# A minibinder against an LPD16 domain-containing protein

The target is an LPD16 domain-containing protein from uncultured Oscillibacter sp.

Target sequence: AEQAAWKIGWNAYLAVECGAGHWDYHLYDEKFNETKSGELEVVGCSINEVRDMVLFENKLERRSMTPTDHGMLMEKAAMREQEAQAEKRESVLGQLSALKSGQKDKPSPAPEKKHREESR

Starting binder sequence: GEKEILEKLLKLLREAKKNGEKIDSEVLKILFKAYFRIYQQMKKKGTLTEEDIKMGEEIMDIMFELYEEN

This is the structural model for those sequences.
């Protein structure tokens, strides 16, 4: 499958992949956190044309882009995601331990962030 | 035809840049989509010349520049 990636200036990365009848894209920050993703249903376009569409829609600089290794980018992004989940898990355990040893009467909103209205 | 439309678009973009005019972000999105469609039609028909390709690059450069200013 056709795929490519670019570093955009100092603070962004773009990955594009050809799927069945569409293109997938992912944007990342300089630390490889995913900042956006989506699909483009354009047929007959080159991958560079798809790149330019994504750059324009996201106000990213076309002039400052350089090619980079798609596989390496996706690997770094996956590693960053794993690290973020581990950090989150450890933080929750720390908070539970603090509550267990001390009484805290804090009203807090429901933690809805993990409950995306994901498909069914 | 298609070439004449691209030439008119380029002229409009050059004028806006020269005069420091701001083009609304939603208008720029519409122009980008229109440009992209026309360029793909020319490519599909095999009618793009070197001159047309250079014109397309300038159109893109100006549209990106104007869009970043918003």
């Amino acid at each position: 499958a056709e795929q490519a990636a670019w570093k955009i200036g100092w603070n962004a990365y773009l990955a594009v992949e050809c799927g069945a009848g569409h293109w997938d894209y992912h944007l990342y920050d300089e630390k490889f956190n995913e900042t956006k993703s989506g699909e483009l249903e354009v047929v007959g376009c080159s991958i560079n044309e798809v790149r330019d569409m994504v750059l324009f829609e996201n106000k990213l600089e076309r002039r400052s882009m350089t090619p980079t290794d798609h596989g390496m980018l996706m690997e770094k992004a996956a590693m960053r995601e794993q690290e973020a989940q581990a950090e989150k898990r450890e933080s929750v355990l720390g908070q539970l331990s603090a509550l267990k040893s001390g009484q805290k009467d804090k009203p807090s909103p429901a933690p809805e962030k993990k409950h995306r209205e994901e498909s069914r | 035809g298609e070439k004449e439309i691209l030439e008119k678009l380029l002229k409009l973009l050059r004028e806006a840049k020269k005069n420091g005019e701001k083009i609304d972000s939603e208008v720029l999105k519409i122009l980008f989509k229109a440009y992209f469609r026309i360029y793909q039609q020319m490519k599909k028909k095999g009618t793009l010349t070197e001159e047309d390709i250079k014109m397309g690059e300038e159109i893109m450069d100006i549209m990106f520049e104007l869009y970043e200013e918003n």

All structures and binding outcomes described here are computed predictions, with no experiment behind them.

## Helices 2 and 3 of the binder

The first mutant, Q40V + Y67S, is expected to bind about as well as the start, which remains the best design so far. On helix 2, Q40 donates a hydrogen bond to target E49, whereas valine only grazes target V43 and C45. On helix 3, Y67 lies against target F56 and K59, and serine keeps just the F56 contact. Either these losses matter little or the mutations offset each other.

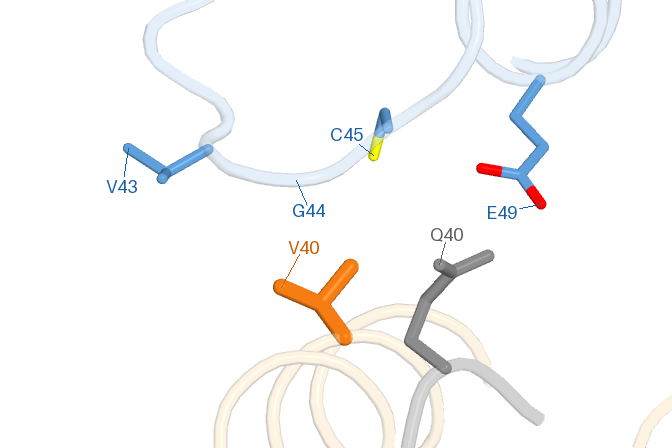
Q40V near target V43, G44, C45 and E49, with the old side chain in gray, the new one in orange and target residues in blue. In every panel, a dashed line is a polar contact in that particular model; the text counts only contacts that most of the models share.

F64M + Y67L, both on helix 3, is expected to be a far weaker binder. The F64 ring rests against target D52, L55, F56 and R62, and the mutant cannot be placed reliably on the target. Stripping both aromatic rings from around target F56 plausibly undoes the hydrophobic packing, though neither mutation can be blamed individually.

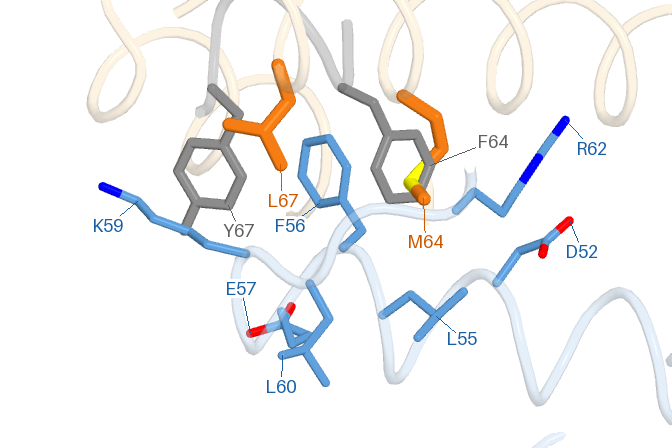
F64M + Y67L beside target D52, L55, F56, K59 and R62.

With E26K, predicted binding is essentially unchanged, and the mutation is not kept. Neither glutamate nor lysine at this helix 2 position makes a persistent contact with the target, which probably explains why a full charge reversal is tolerated.

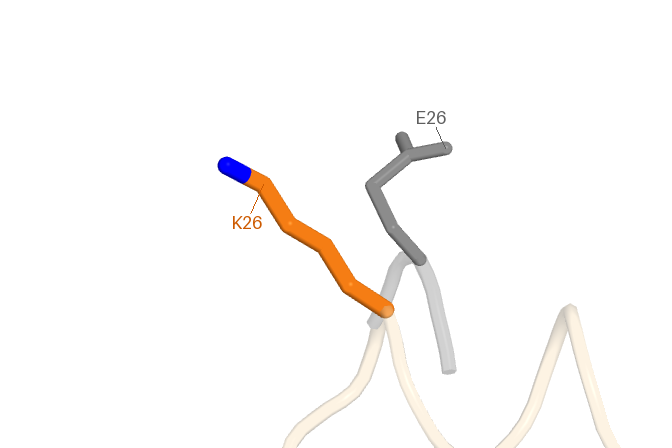
E26K, with no target residue near enough to be drawn.

F64V alone is expected to give a much weaker binder. The model finds no dependable binding mode, so valine's contacts are unknown. A short, branched side chain presumably cannot fill the space the ring occupies against target L55 and F56, and it is also less comfortable in a helix.

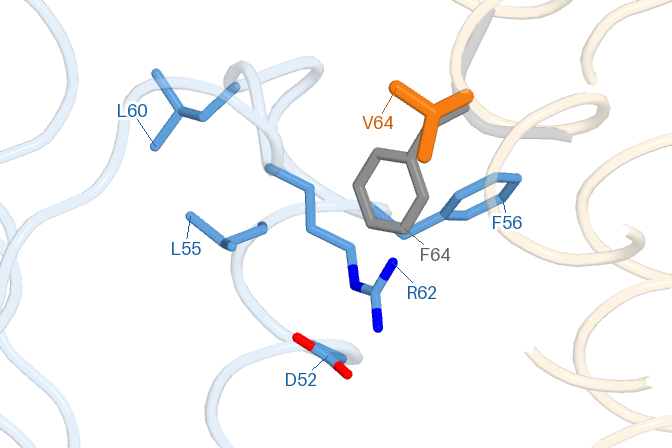
F64V overlaid on the earlier design's pose, with target D52, L55, F56, L60 and R62.

Back on helix 2, Q40H is expected to be a weaker binder than the start, and its position on the target is uncertain. Histidine can form hydrogen bonds, but its rigid ring may fit poorly where the flexible glutamine reaches target E49. Loss of that bond is unlikely to be the whole story, since the first mutant loses it too.

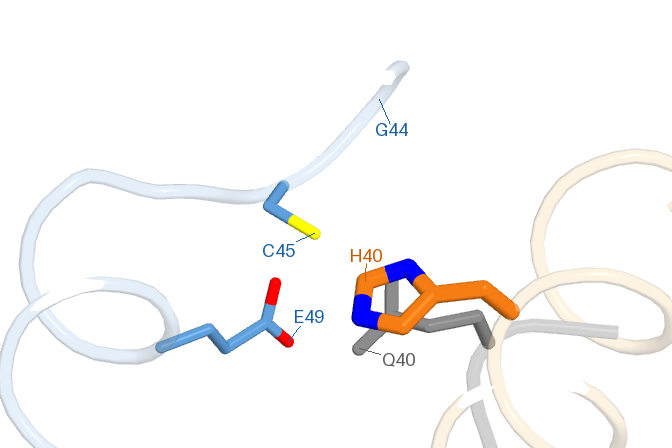
Q40H next to target G44, C45 and E49.

## Around target D52, F56 and R62

For M60W, on helix 3, the expectation is a far weaker binder. Methionine leans on target D52, and with tryptophan no well-defined complex emerges. The indole may simply be too bulky to sit against this part of the target helix.

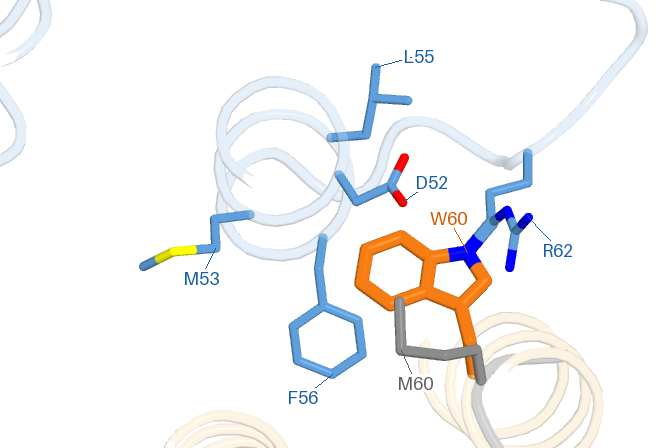
M60W with target D52, M53, L55, F56 and R62.

M60K is expected to be a stronger binder and becomes the best design so far. Where methionine merely touches target D52, lysine forms a salt bridge with it. A similarly slender chain with a positive tip suits a carboxylate, and this apparently outweighs having target R62 nearby. Elsewhere, binder L28 now meets target F56, and binder K29 lies against target E57 and hydrogen bonds to its backbone. Binder E57 loses its salt bridge to target R62, while a close approach of like charges between binder E68 and target E61 disappears.

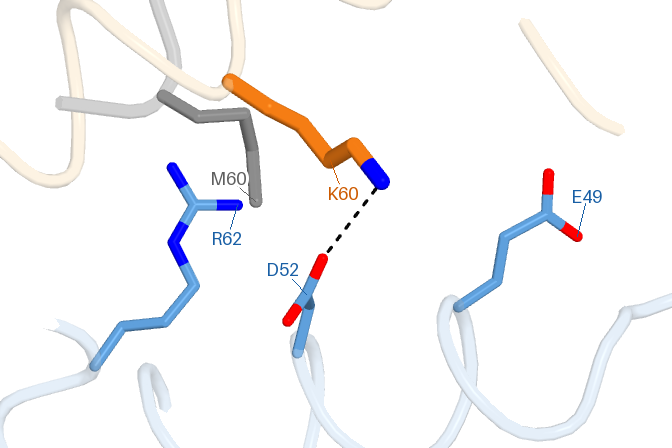
M60K with target E49, D52 and R62.

Added to this K60 design, F32L + Y67W is expected to make a much weaker binder. F32 on helix 2 covers target D52, M53 and F56, while Y67 contacts target F56 and K59 and hydrogen bonds to the F56 backbone. The mutant has no trustworthy placement. Leucine may underfill its site or tryptophan may overfill its own, and the pair cannot tell us which.

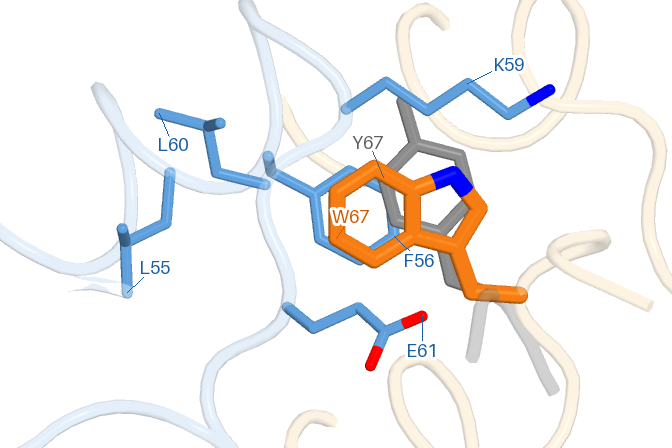
Y67W overlaid on the earlier design's pose, with target L55, F56, K59, L60 and E61.

S25D + F64E is also expected to be a far weaker binder, again without a settled orientation. S25 on helix 2 only brushes target K59, so suspicion falls on position 64, already shown to be sensitive by F64V. Glutamate there would bring a charge against target L55 and F56, close to the acidic D52. A contribution from S25D cannot be excluded.

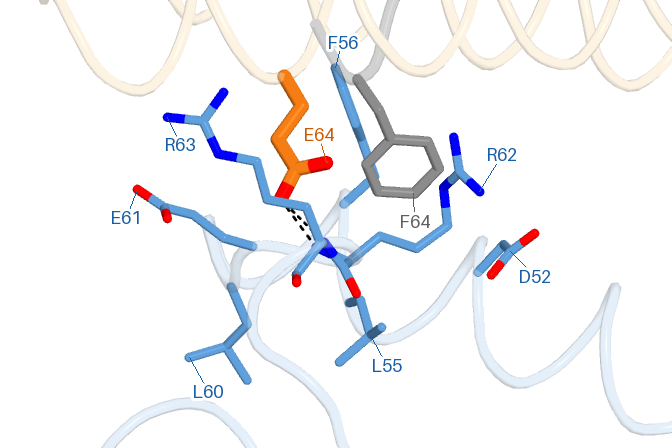
F64E among target D52, L55, F56 and the L60 to R63 loop.

D61N, on helix 3, should bind neither more strongly nor more weakly, and it is not carried forward. The aspartate's salt bridge to target R62 becomes a hydrogen bond from asparagine. A neutral polar partner seems to be enough for the arginine here.

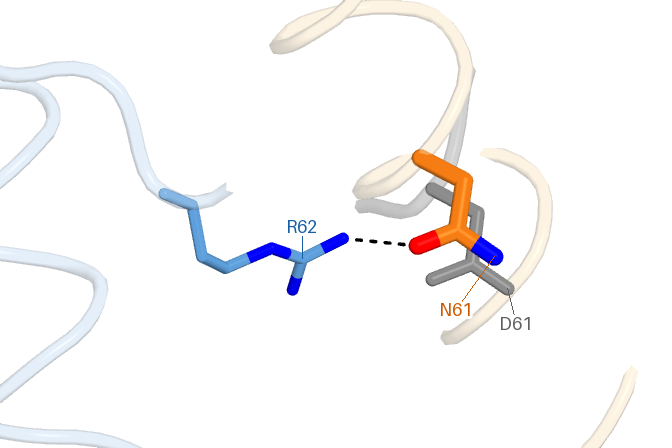
D61N facing target R62.

The L28F mutant is expected to be a much weaker binder. In the best design so far, this helix 2 leucine touches target F56. Another aromatic ring might look like a natural partner, but the model cannot dock the mutant convincingly, which suggests there is too little room for one.

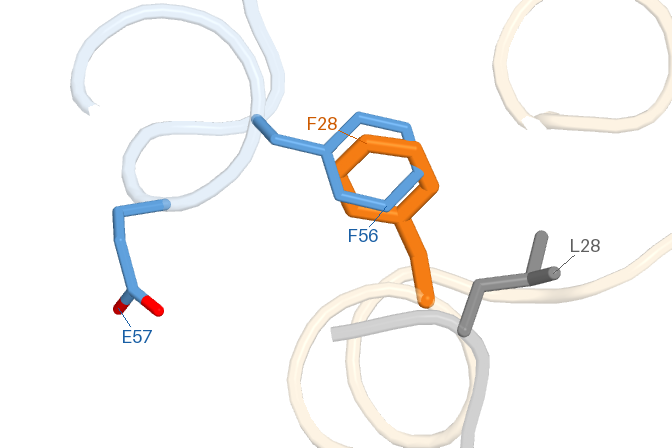
L28F overlaid on the earlier design's pose, beside target F56 and E57.

## The loops flanking the target helix

K60R + E68R, both on helix 3, is expected to be a weaker binder. R60 keeps the salt bridge to target D52 and, like lysine, sits near target R62. The contacts change more at position 68. Glutamate lies against target E61 and R63 and hydrogen bonds to the backbone of target R62 and R63, whereas arginine gives up those bonds and puts its positive charge beside R63. Binder Q40 gains a hydrogen bond to the backbone of target V43. Repulsion at the arginine-rich loop is a plausible cause of the decline, but neither mutation is tested alone.

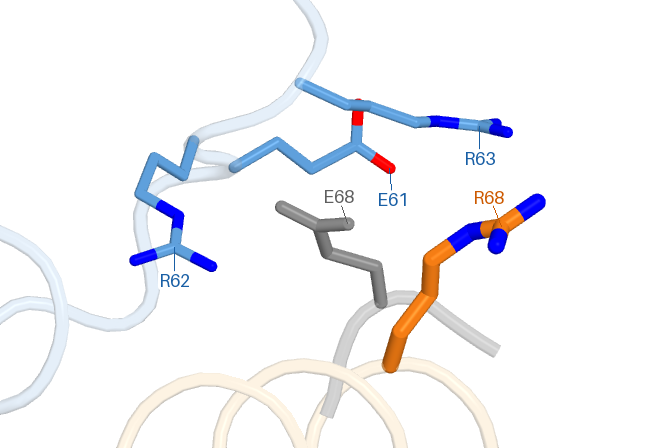
E68R against target E61, R62 and R63.

With F36A, a far weaker binder is expected. This helix 2 phenylalanine spans target V42, C45, E49 and M53, where a loop runs into the target helix. The alanine mutant has no reliable bound structure, probably because a methyl group leaves that surface largely uncovered.

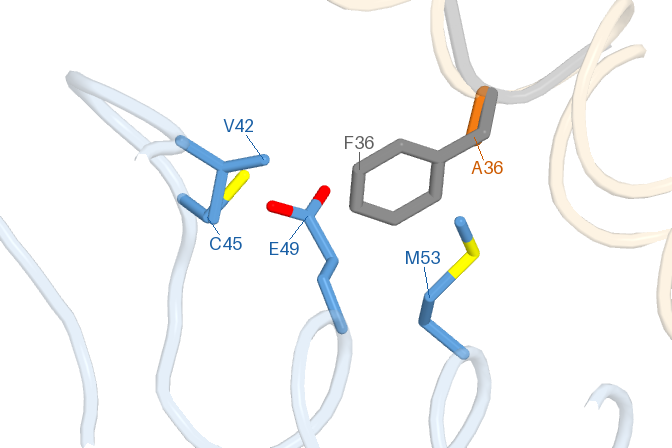
F36A overlaid on the earlier design's pose, with target V42, C45, E49 and M53.

F64I is likewise expected to be a much weaker binder, with its placement unresolved. Isoleucine is larger than valine and thoroughly hydrophobic, yet it does not stand in for phenylalanine either. The site formed by target D52, L55, F56 and R62 appears to need the reach and flat face of the ring.

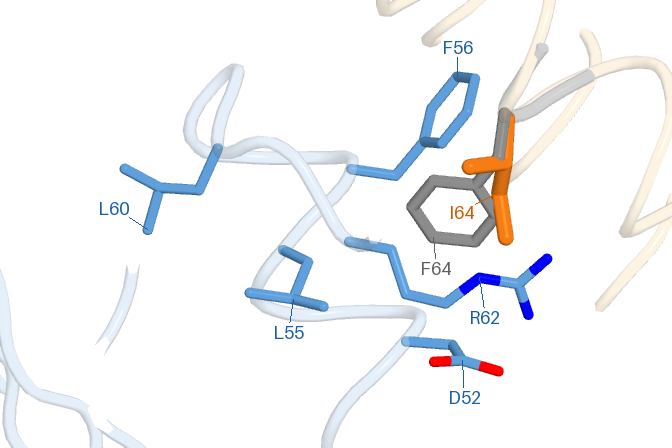
F64I overlaid on the earlier design's pose, with target D52, L55, F56, L60 and R62.

Q40V, now made singly on the K60 design, is expected to be a stronger binder and is carried forward. In this background glutamine rests on target C45 without a hydrogen bond to E49, so there seems little to lose, and valine makes a nonpolar contact with target V42. Binder Y39 gains a hydrogen bond to target E49 and binder Y67 reaches target E61, although binder E57 comes near the like charge of target E49. The first mutant, also containing Q40V, showed no gain, but it carried Y67S and lacked K60, and either difference could be responsible.

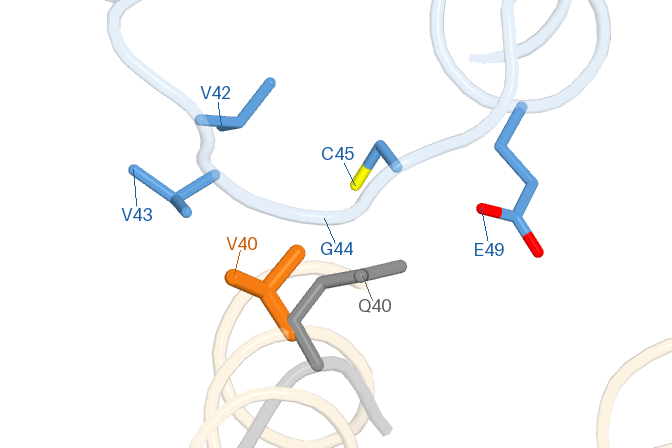
Q40V by target V42, V43, G44, C45 and E49.

On top of M60K and Q40V, F36I + E68R is expected to give a stronger binder, the new best design so far. F36 here contacts target V42, C45 and M53. Isoleucine holds on to M53 and adds target E49, while binder V40 settles against target G44, C45 and E49. Unlike alanine, it apparently retains enough bulk for the site.

At position 68, arginine trades the glutamate's backbone hydrogen bonds for a salt bridge with target E61 and contact with target K59. The binder loses an E26 salt bridge to target K59, along with the packing of L28 on target F56 and of K29 on target E57. R68 faced target R63 in the K60R + E68R mutant, so its value may depend on which loop residue it reaches. The credit cannot be divided between F36I and E68R.

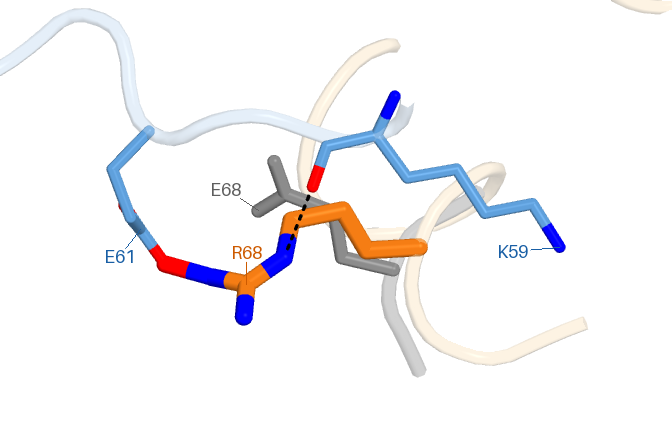
E68R with target K59 and E61, the old binder overlaid on the new pose.

From that design, Y39V + Y67S is expected to be a far weaker binder and is not kept. Position 39 on helix 2 only skims target E49, as either tyrosine or valine. Y67 lies across target F56, E57 and K59, of which serine retains only F56. Other contacts go as well: binder I36 with target M53, binder V40 with target E49, and the salt bridge from binder E57 to target R63. The interface seems to loosen broadly, but since Y67S was tolerated in the first mutant, the cause could be Y39V, the changed background or the combination.

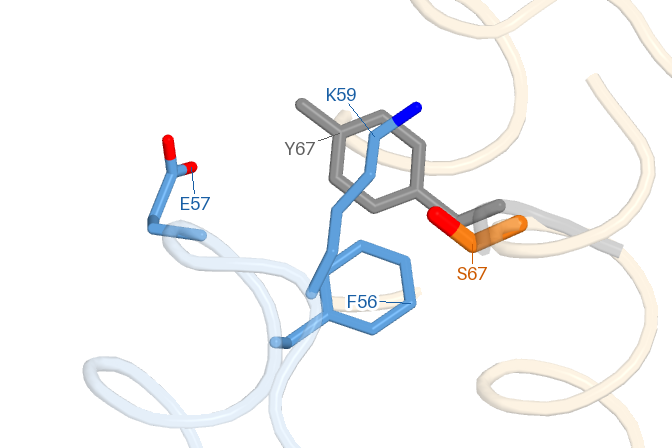
Y67S beside target F56, E57 and K59.

## The interface as a whole

The best design overall carries F36I + Q40V + M60K + E68R. It is expected to be a far stronger binder than the start, and its interface is modelled with confidence.

Final binder sequence: GEKEILEKLLKLLREAKKNGEKIDSEVLKILFKAYIRIYVQMKKKGTLTEEDIKMGEEIKDIMFELYREN

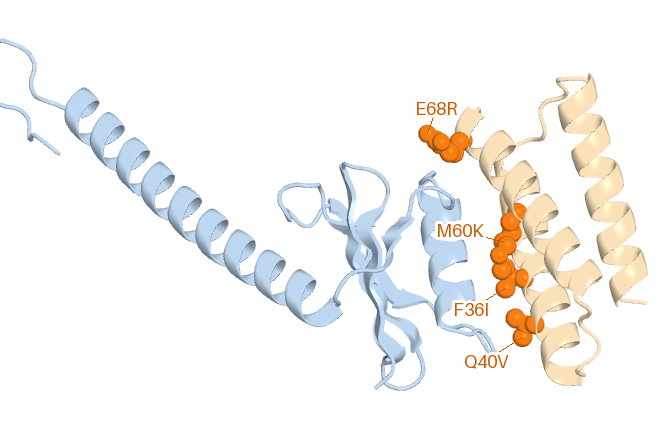
The final complex, with the target in pale blue, the binder in pale orange and the side chains that differ from the start as orange spheres.

The predictions favor an aromatic core, with binder F32, F64 and Y67 gathered around target F56. The case for phenylalanine at 64 is the clearest, since 32 and 67 are only ever changed alongside another position. Toward target G44, C45, E49 and M53, they favor a substantial hydrophobic side chain at binder position 36 and a compact one, valine, at 40.

Around this core, the favored design matches the target's charges. Lysine at binder position 60, paired with target D52, is the best supported choice. Binder K29, K43 and R68 pair with target E57, E49 and E61, respectively, while binder E57 and D61 face target R62 and R63. Asparagine at 61 is tolerated where tested.

The predictions argue against aliphatic or acidic replacements for binder F64, alanine at 36, and rings that may crowd the interface: phenylalanine at 28, histidine at 40 and tryptophan at 60. More tentatively, they favor a positive charge at 68 only when it reaches target E61 and stays clear of target R63.